# A nanobody against a Microvirga DUF6538 domain-containing protein

The target is a DUF6538 domain-containing protein from Microvirga.

Target sequence: MVLKMASPWKDPKSGVFYLRVRVPTDLRAKVKGQTIGLPIGDKIVQAKAGETVKASLRTRDPREAKVRFSTALTALNDYWEAVRKGSQRLS

Starting nanobody, numbered sequentially like the target: QVQLQESGGGLVQAGSSLRLACAATGSISSIYTMGWYRQAPGKQRGMVAIISSRGDAYYADSVKGRFTISRDNAKNTVYLQMNSLKPEDTATYYCHAYGYYVGGGNVRWASYWGQGTQVTVSS

Structure prediction before any mutation:
């Protein structure tokens, strides 16, 4: 069975693409309310973690949006793994 | 803070290969996502390839099959093997690292960039 991959979401009003993905169920309580910085283009875009993470990809070009989405999603998945393994150094 | 040092750029003929390296040093204490971006004159900086701390890699469509990103976590170094180079690959290549560290009892987010290394591909 092939799982459906997340993809950029286009805001129909502005035409701007967004990353919009669910926070994994096992992490939701741990990360709720945190602000997560995502590498989008050459900038860090801030997004608050709730049921989902939503961040502007800062582009109306679908090809650029796909590239920016892949970058930001990789960083976000890396963060999820760090939280699961307790590898954040919190004091 | 983190310092990124790129190396391996140069002037080569079309069809040639180059290998870029970027070493991360300094006080970042958390997991990195590292990657390469490039910027040609008159264009916006664009993603070339990224790699997670677990080795998962993603590539721009224009370089798939020709470029390979890898990393050595023991050396905090990311590499870009660039094969079958074309004149349109001519650009300044920038190393990027994304990560977090603990400061003042909070997780802090940071993005780091290298100074860039020039790759010029002549026809």
């Amino acid at each position: 069975m092939v799982l459906k991959m997340a993809s950029p979401w286009k805001d129909p009003k502005s035409g701007v693409f967004y990353l919009r993905v669910r926070v994994p169920t096992d992490l939701r309580a741990k990360v709720k309310g945190q602000t997560i910085g995502l590498p989008i283009g050459d900038k860090i875009v801030q997004a608050k973690a709730g049921e989902t993470v939503k961040a502007s990809l800062r582009t109306r070009d679908p090809r650029e949006a796909k590239v920016r989405f892949s970058t930001a999603l990789t960083a976000l998945n890396d963060y999820w793994e760090a939280v699961r393994k307790g590898s954040q150094r919190l004091s | 803070q983190v310092q990124l040092q790129e190396s391996g750029g140069g002037l080569v003929q079309a069809g040639s290969s180059l290998r870029l390296a970027c070493a991360a040093t300094g006080s970042i204490s958390s997991i990195y996502t590292m990657g390469w971006y490039r910027q040609a004159p008159g264009k916006q900086r664009g993603m070339v390839a990224i790699i997670s701390s677990r080795g998962d890699a993603y590539y721009a469509d224009s370089v798939k099959g020709r470029f390979t990103i890898s990393r050595d976590n023991a050396k905090n170094t990311v590499y870009l093997q660039m094969n079958s180079l074309k004149p349109e690959d001519t650009a300044t290549y920038y190393c990027h690292a994304y990560g977090y560290y603990v400061g003042g009892g909070n997780v802090r987010w940071a993005s780091y960039w290298g100074q860039g290394t020039q790759v010029t591909v002549s026809s």

Every structure and effect on binding here comes from a predictive model, not from measurement.

## CDR3 and CDR1 at the strands and helix

The first variant makes two replacements in the binder's CDR3, V102Y and W109L. Val102 only grazes target Arg89, while Trp109 rests against target Ile36 and Tyr79. For binding to the target, the pair is predicted to be neutral, so the starting design remains the incumbent, the best design so far.

The nanobody settles differently, with Tyr102 reaching target Gly86 and Leu90, and Leu109 lying against Gly37 and Ile44. The binder's CDR1 picks up contacts with target Asp78 and Ala82, while binder Ser111 and Trp113 lose theirs. These gains and losses may roughly cancel.

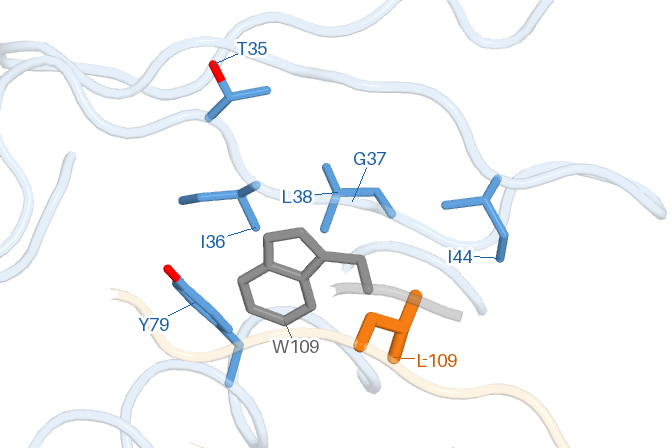
W109L near target Ile36, Gly37, Ile44 and Tyr79, with the old side chain in gray, the new one in orange and target residues in blue. These views use one predicted model apiece and draw its polar contacts as dashes; the text follows the consensus of the predictions, so the two can differ.

The next variant combines Y32R in CDR1 with V102R. Binder Tyr32 makes only glancing contact with target Asp78, as Val102 does with Arg89. Binding to the target rises, according to the model, and this variant becomes the incumbent.

In a somewhat altered binding position, Arg32 forms a salt bridge with Asp78 on the target's helix, and binder Tyr58 meets target Ser70. Arg102 merely brushes target Ala82 and Gly86. Pairing a positive side chain with an acidic one is a plausible source of the gain, although the two replacements are not tested separately.

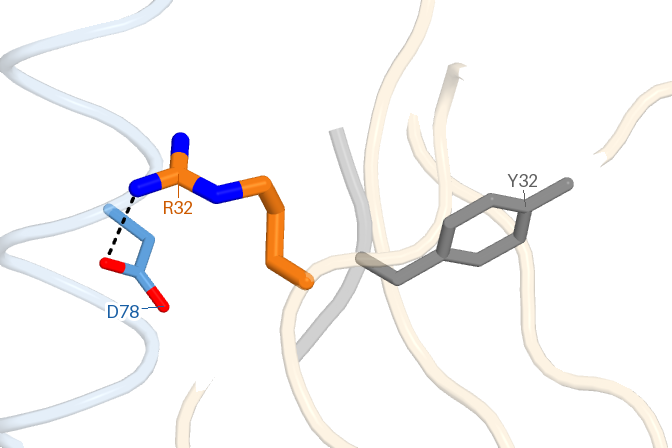
Y32R beside target Asp78.

Y98R changes a CDR3 tyrosine that hydrogen-bonds to the backbone of target Gly37 and lies against Pro39, Ile44 and Ala75. The predicted outcome is a large loss of binding to the target, and the incumbent stays.

The model cannot place this variant reliably, so there are no new contacts to read. The site is largely nonpolar, and a flexible, charged arginine is probably a poor substitute for a flat ring with a hydroxyl at its tip.

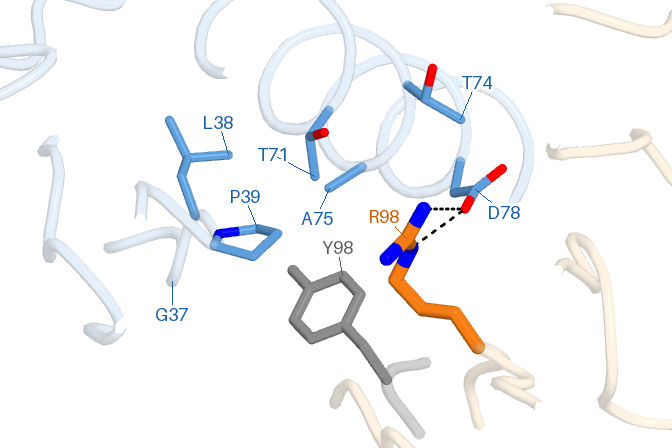
Y98R among target Gly37, Pro39, Ala75 and neighboring residues.

Nearby in CDR3, Y100H replaces a ring that contacts target Tyr79 and Ala82 and hydrogen-bonds to the backbone of Asp78. Following Y100H, the modelled complex is about equally stable, and the replacement is not kept.

His100 retains only the Tyr79 contact. As the nanobody readjusts, however, its Thr33 and Ser53 form hydrogen bonds to target Asp78, and its Ile50 meets Thr74. These may make up for what the smaller ring gives away.

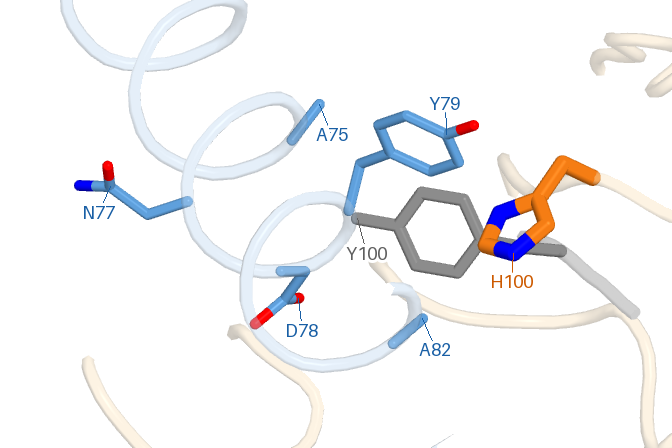
Y100H near target Asp78, Tyr79 and Ala82.

## CDR1 and CDR2 along the helix

T33V in CDR1 comes together with Y58I in CDR2. Binder Thr33 has no consistent partner, while Tyr58 leans on target Ser70 and Thr71 and hydrogen-bonds to Thr74. Following these replacements, predicted binding is greatly enhanced, and both enter the incumbent.

Val33 now sits against target Ala75, and Ile58 keeps the Ser70 and Thr71 contacts without the hydrogen bond. Binder Ile50 and Arg54 gain contacts with target Thr74 and Glu81, respectively, though Tyr100 leaves Ala82. Compact nonpolar side chains may fit well against the methyl groups of this alanine- and threonine-rich surface, but neither replacement can take the credit alone.

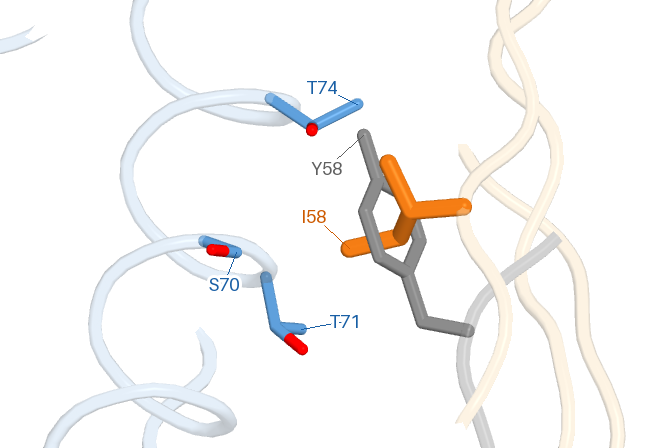
Y58I beside target Ser70, Thr71 and Thr74.

The next variant replaces two binder serines, through S29P in CDR1 and S52L in CDR2. Ser29 makes no lasting contact, and Ser52 lightly touches target Thr74 and Asp78. For binding to the target, the pair is predicted to be strongly detrimental, and it is dropped.

No dependable arrangement of the complex emerges. Leucine could crowd the target's helix, or proline could distort CDR1 by restricting its backbone, and this variant cannot distinguish the two.

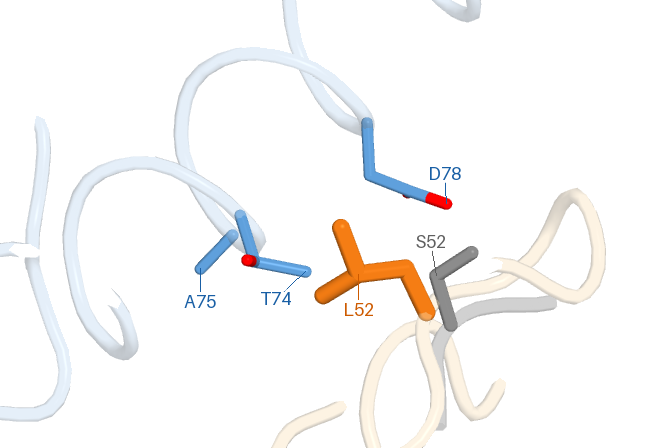
S52L near target Thr74, Ala75 and Asp78, with the variant laid onto the earlier design's pose.

## The CDR3 contacts and binder position 52

R102Y is paired with W109L. In the incumbent, Arg102 skims target Ser87 and Leu90, while Trp109 covers Ile36, Gly37 and Tyr79 and hydrogen-bonds to the backbone of Thr35. Binding drops sharply in the model, so the incumbent is unchanged.

The variant's position on the target is too uncertain to interpret. Yet the same tyrosine and leucine are tolerated in the starting design, where the nanobody shifts. One reading is that the incumbent's fit depends more on the residues being replaced, so a result from one background need not transfer to another.

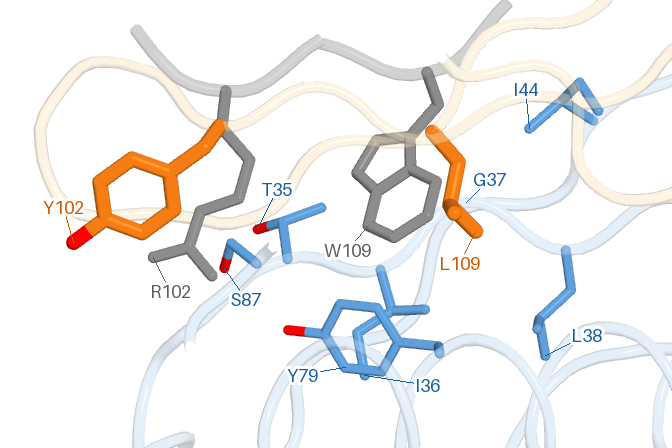
W109L and R102Y, with target Thr35, Ile36, Gly37, Tyr79 and Ser87.

S52H changes only the CDR2 serine that sits at the edge of target Thr74 and Asp78. The computed outcome is a major loss of binding, and Ser52 stays.

Again the model finds no convincing complex. Histidine and leucine differ chemically, but both are much larger than serine, which suggests a shortage of room. A residue that makes little contact does not necessarily have space to grow.

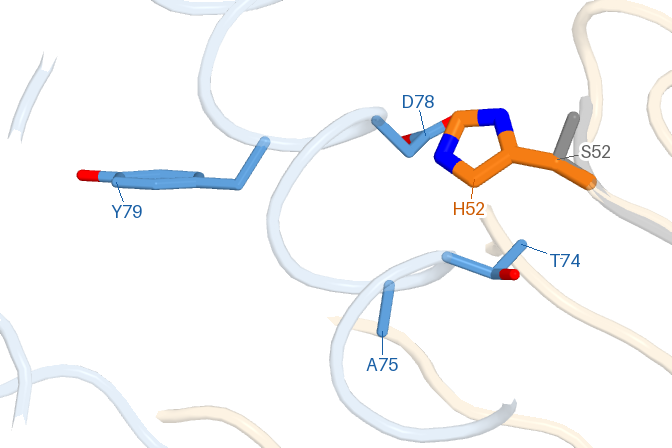
S52H near target Thr74, Ala75, Asp78 and Tyr79, with the variant laid onto the earlier design's pose.

Y98F removes just the hydroxyl from binder Tyr98, which bonds to the backbone of target Gly37 while the ring contacts Pro39, Ile44 and Ala75. Following Y98F, the complex is predicted to be far less stable, and the variant is set aside.

Its binding geometry is unresolved. Since phenylalanine preserves the ring, the missing hydrogen bond is the likeliest explanation. Together with Y98R, this suggests that the site needs a polar group held in just the right place.

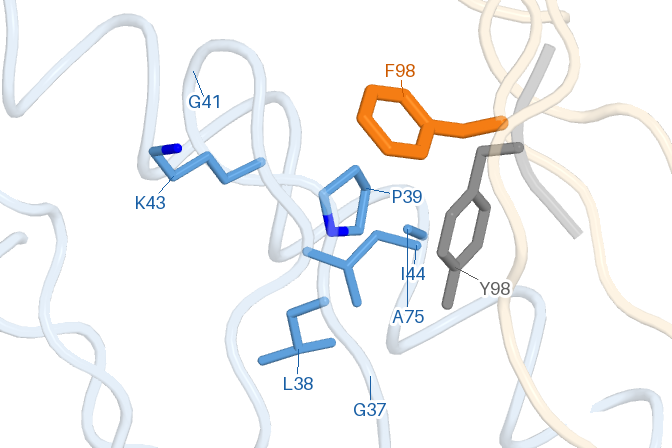
Y98F near target Gly37, Pro39, Ile44 and Ala75.

W109L now appears alone, removing the binder tryptophan that spans target Ile36, Gly37 and Tyr79 and bonds to the Thr35 backbone. With this replacement, modelled binding is greatly reduced, and the incumbent keeps Trp109.

The model offers no trustworthy placement. Leucine lacks both the broad surface and the hydrogen-bond donor of the indole ring, and either could matter. In this background, W109L is enough to cause a large predicted loss without R102Y.

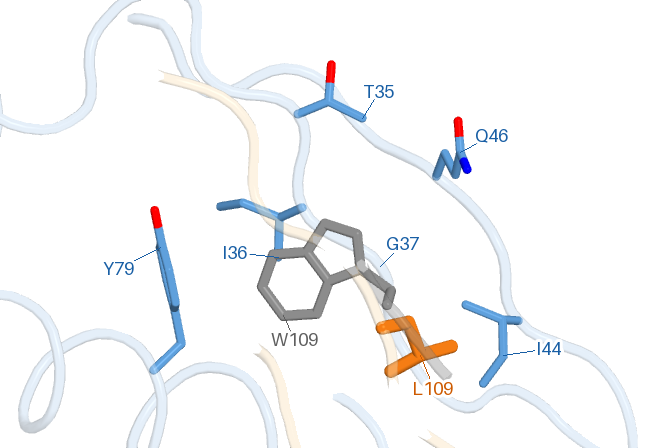
W109L near target Thr35, Ile36, Gly37 and Tyr79.

## Around target Asp78, Glu81 and Ala82

R54Y replaces a CDR2 arginine that lies against target Glu81 without forming a salt bridge. For binding to the target, R54Y is predicted to be beneficial, and it joins the incumbent.

Tyr54 stretches along target Asp78 and Glu81 and hydrogen-bonds to the backbone of Ala82. Its binder neighbor Ser53 also gains a backbone hydrogen bond to Asp78. The ring probably covers this part of the helix better than arginine does, even though the surface is acidic.

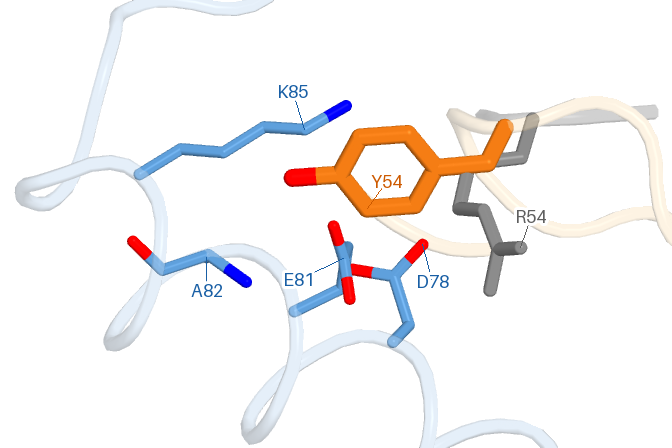
R54Y beside target Asp78, Glu81, Ala82 and Lys85.

Y98E and Y100K put charges in place of two CDR3 rings. Tyr98 still holds its bond to target Gly37 and its contacts with Pro39, Ile44 and Ala75, while Tyr100 touches Tyr79. Predicted binding falls steeply, and neither replacement is kept.

The complex cannot be modelled with any assurance. Burying glutamate among nonpolar residues would be costly, and the result agrees with the other replacements of Tyr98. The share due to Lys100 is unknown.

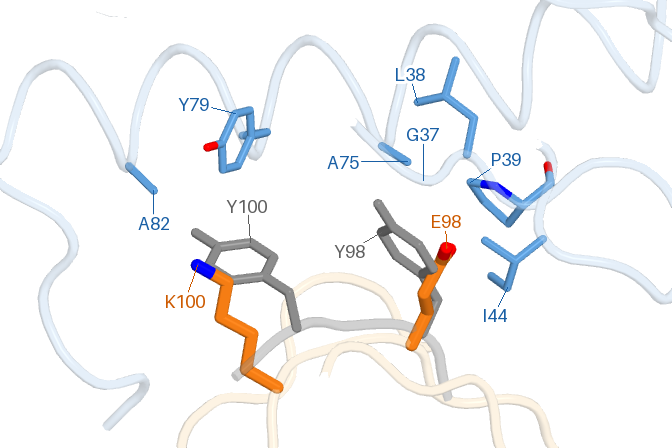
Y98E and Y100K near target Gly37, Pro39, Ile44, Tyr79 and Ala82, with the variant laid onto the earlier design's pose.

D56K reverses the charge of a CDR2 residue that only just reaches target Thr74. The predicted outcome is a gain in binding to the target, making this variant the incumbent.

Lys56 forms a salt bridge with target Glu81, and the nanobody repositions. Binder Val33 gains contact with Thr74, and framework Tyr37 meets Val67 and hydrogen-bonds to Thr71, while binder Met47 and Tyr100 lose contacts. Exchanging a negative charge for a positive one near an acidic helix probably helps, perhaps along with the new fit.

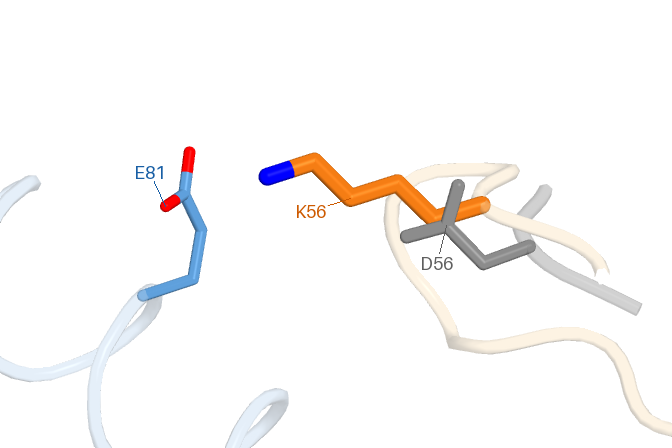
D56K beside target Glu81.

## The CDR loops at the helix and the loop beyond it

R32Y restores the original CDR1 tyrosine, alongside R108E in CDR3. Arg32 holds a salt bridge to target Asp78, while Arg108 has no regular partner. Following these replacements, the computed complex is much less stable, and the incumbent stands.

Tyr32 contacts target Asp78, Tyr79 and Ala82 and hydrogen-bonds to Gln88, while Glu108 makes no lasting contact. The salt bridge is gone, binder Val33 leaves Asp78, and binder Tyr37 lets go of Val67 and Thr71, although Met47 returns to Val67. The lost bridge may matter, but so may the binder's more negative charge overall.

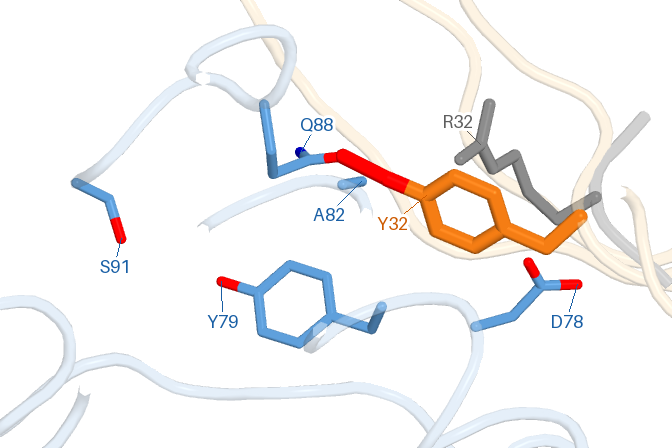
R32Y near target Asp78, Tyr79, Ala82 and Gln88.

R102F and S111P both alter CDR3. Arg102 now hydrogen-bonds to the backbone of target Arg89, and Ser111 has only faint contact with Ile44. With this pair, predicted binding is heavily reduced, and the variant is discarded.

Pro111 presses against Ile44, but Phe102 finds no steady partner. The nanobody moves, regaining contacts through its Met47, Tyr100 and Trp113 while losing those of Tyr37 and the one between Val33 and target Thr74. The lost hydrogen bond or a proline-stiffened loop could be responsible.

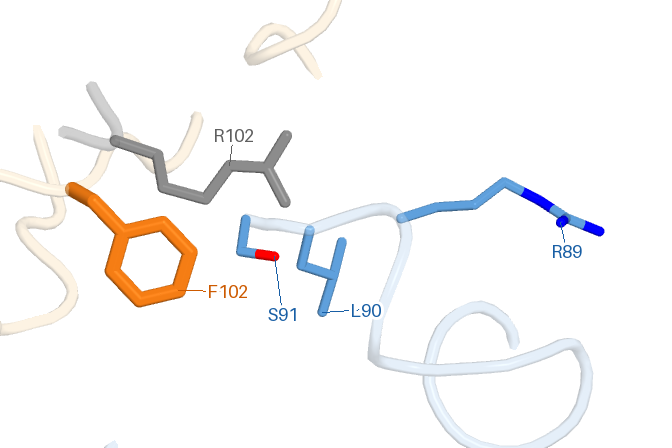
R102F near target Arg89, Leu90 and Ser91.

S30F in CDR1 accompanies S53G in CDR2. Ser30 does not consistently reach the target, whereas Ser53 hydrogen-bonds to target Asp78 through both its backbone and its side chain. For binding to the target, the pair is predicted to be detrimental, so the incumbent remains.

Phe30 also stays out of contact, and Gly53 keeps only the backbone bond. Binder Tyr37 gains packing with target Thr71, but Val33 loses Thr74 and Ala75, and the Lys56 salt bridge disappears. Glycine may loosen CDR2 as well as removing a hydroxyl, though an effect of Phe30 cannot be excluded.

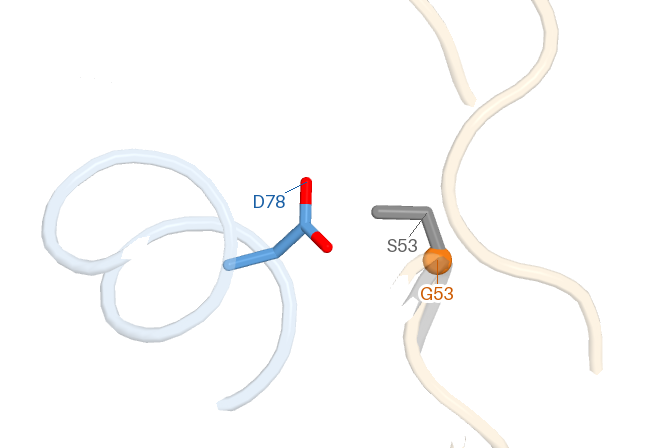
S53G beside target Asp78.

## What this target wants from a binder

The best design overall carries Y32R, T33V, R54Y, D56K, Y58I and V102R. The model places it confidently and predicts much better binding than for the starting nanobody.

Final sequence: QVQLQESGGGLVQAGSSLRLACAATGSISSIRVMGWYRQAPGKQRGMVAIISSYGKAIYADSVKGRFTISRDNAKNTVYLQMNSLKPEDTATYYCHAYGYYRGGGNVRWASYWGQGTQVTVSS

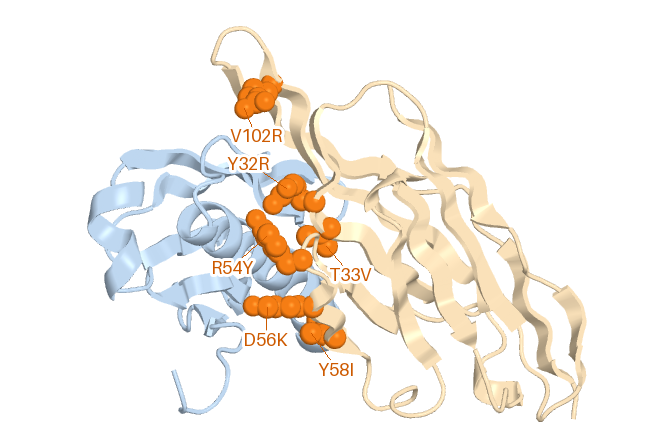
The whole final complex, with the target in pale blue, the binder in pale orange and the side chains that differ from the start as orange spheres.

At the target's strands, the predictions favor aromatic residues that can also donate hydrogen bonds. Binder Tyr98 is the clearest case, bonding to the Gly37 backbone beside Pro39 and Ile44, and even phenylalanine fails to substitute. Trp109 covers target Ile36, Gly37, Ile44 and Leu90, and leucine is tolerated there only in the starting background, together with V102Y.

Along the helix, the predictions favor compact nonpolar side chains, such as binder Val33 and Ile50, against the stretch from Ser70 to Ala75, with framework Tyr37 bonding to target Thr71. Ile58 arrives with Val33 but is not among the final contacts. The acidic stretch suits positive residues placed to form salt bridges, binder Arg32 with Asp78 and Lys56 with Glu81, along with a tyrosine at 54 and a hydrogen-bonding serine at 53. Binder Arg102 reaches the backbone of target Arg89, though its own contribution is never isolated.

The predictions argue against replacing Tyr98, shrinking Trp109 in the improved designs, enlarging Ser52 or leaving an acidic residue at binder position 56. The variants that introduce proline or glycine also fare poorly, but each carries a second replacement, so that warning is less certain.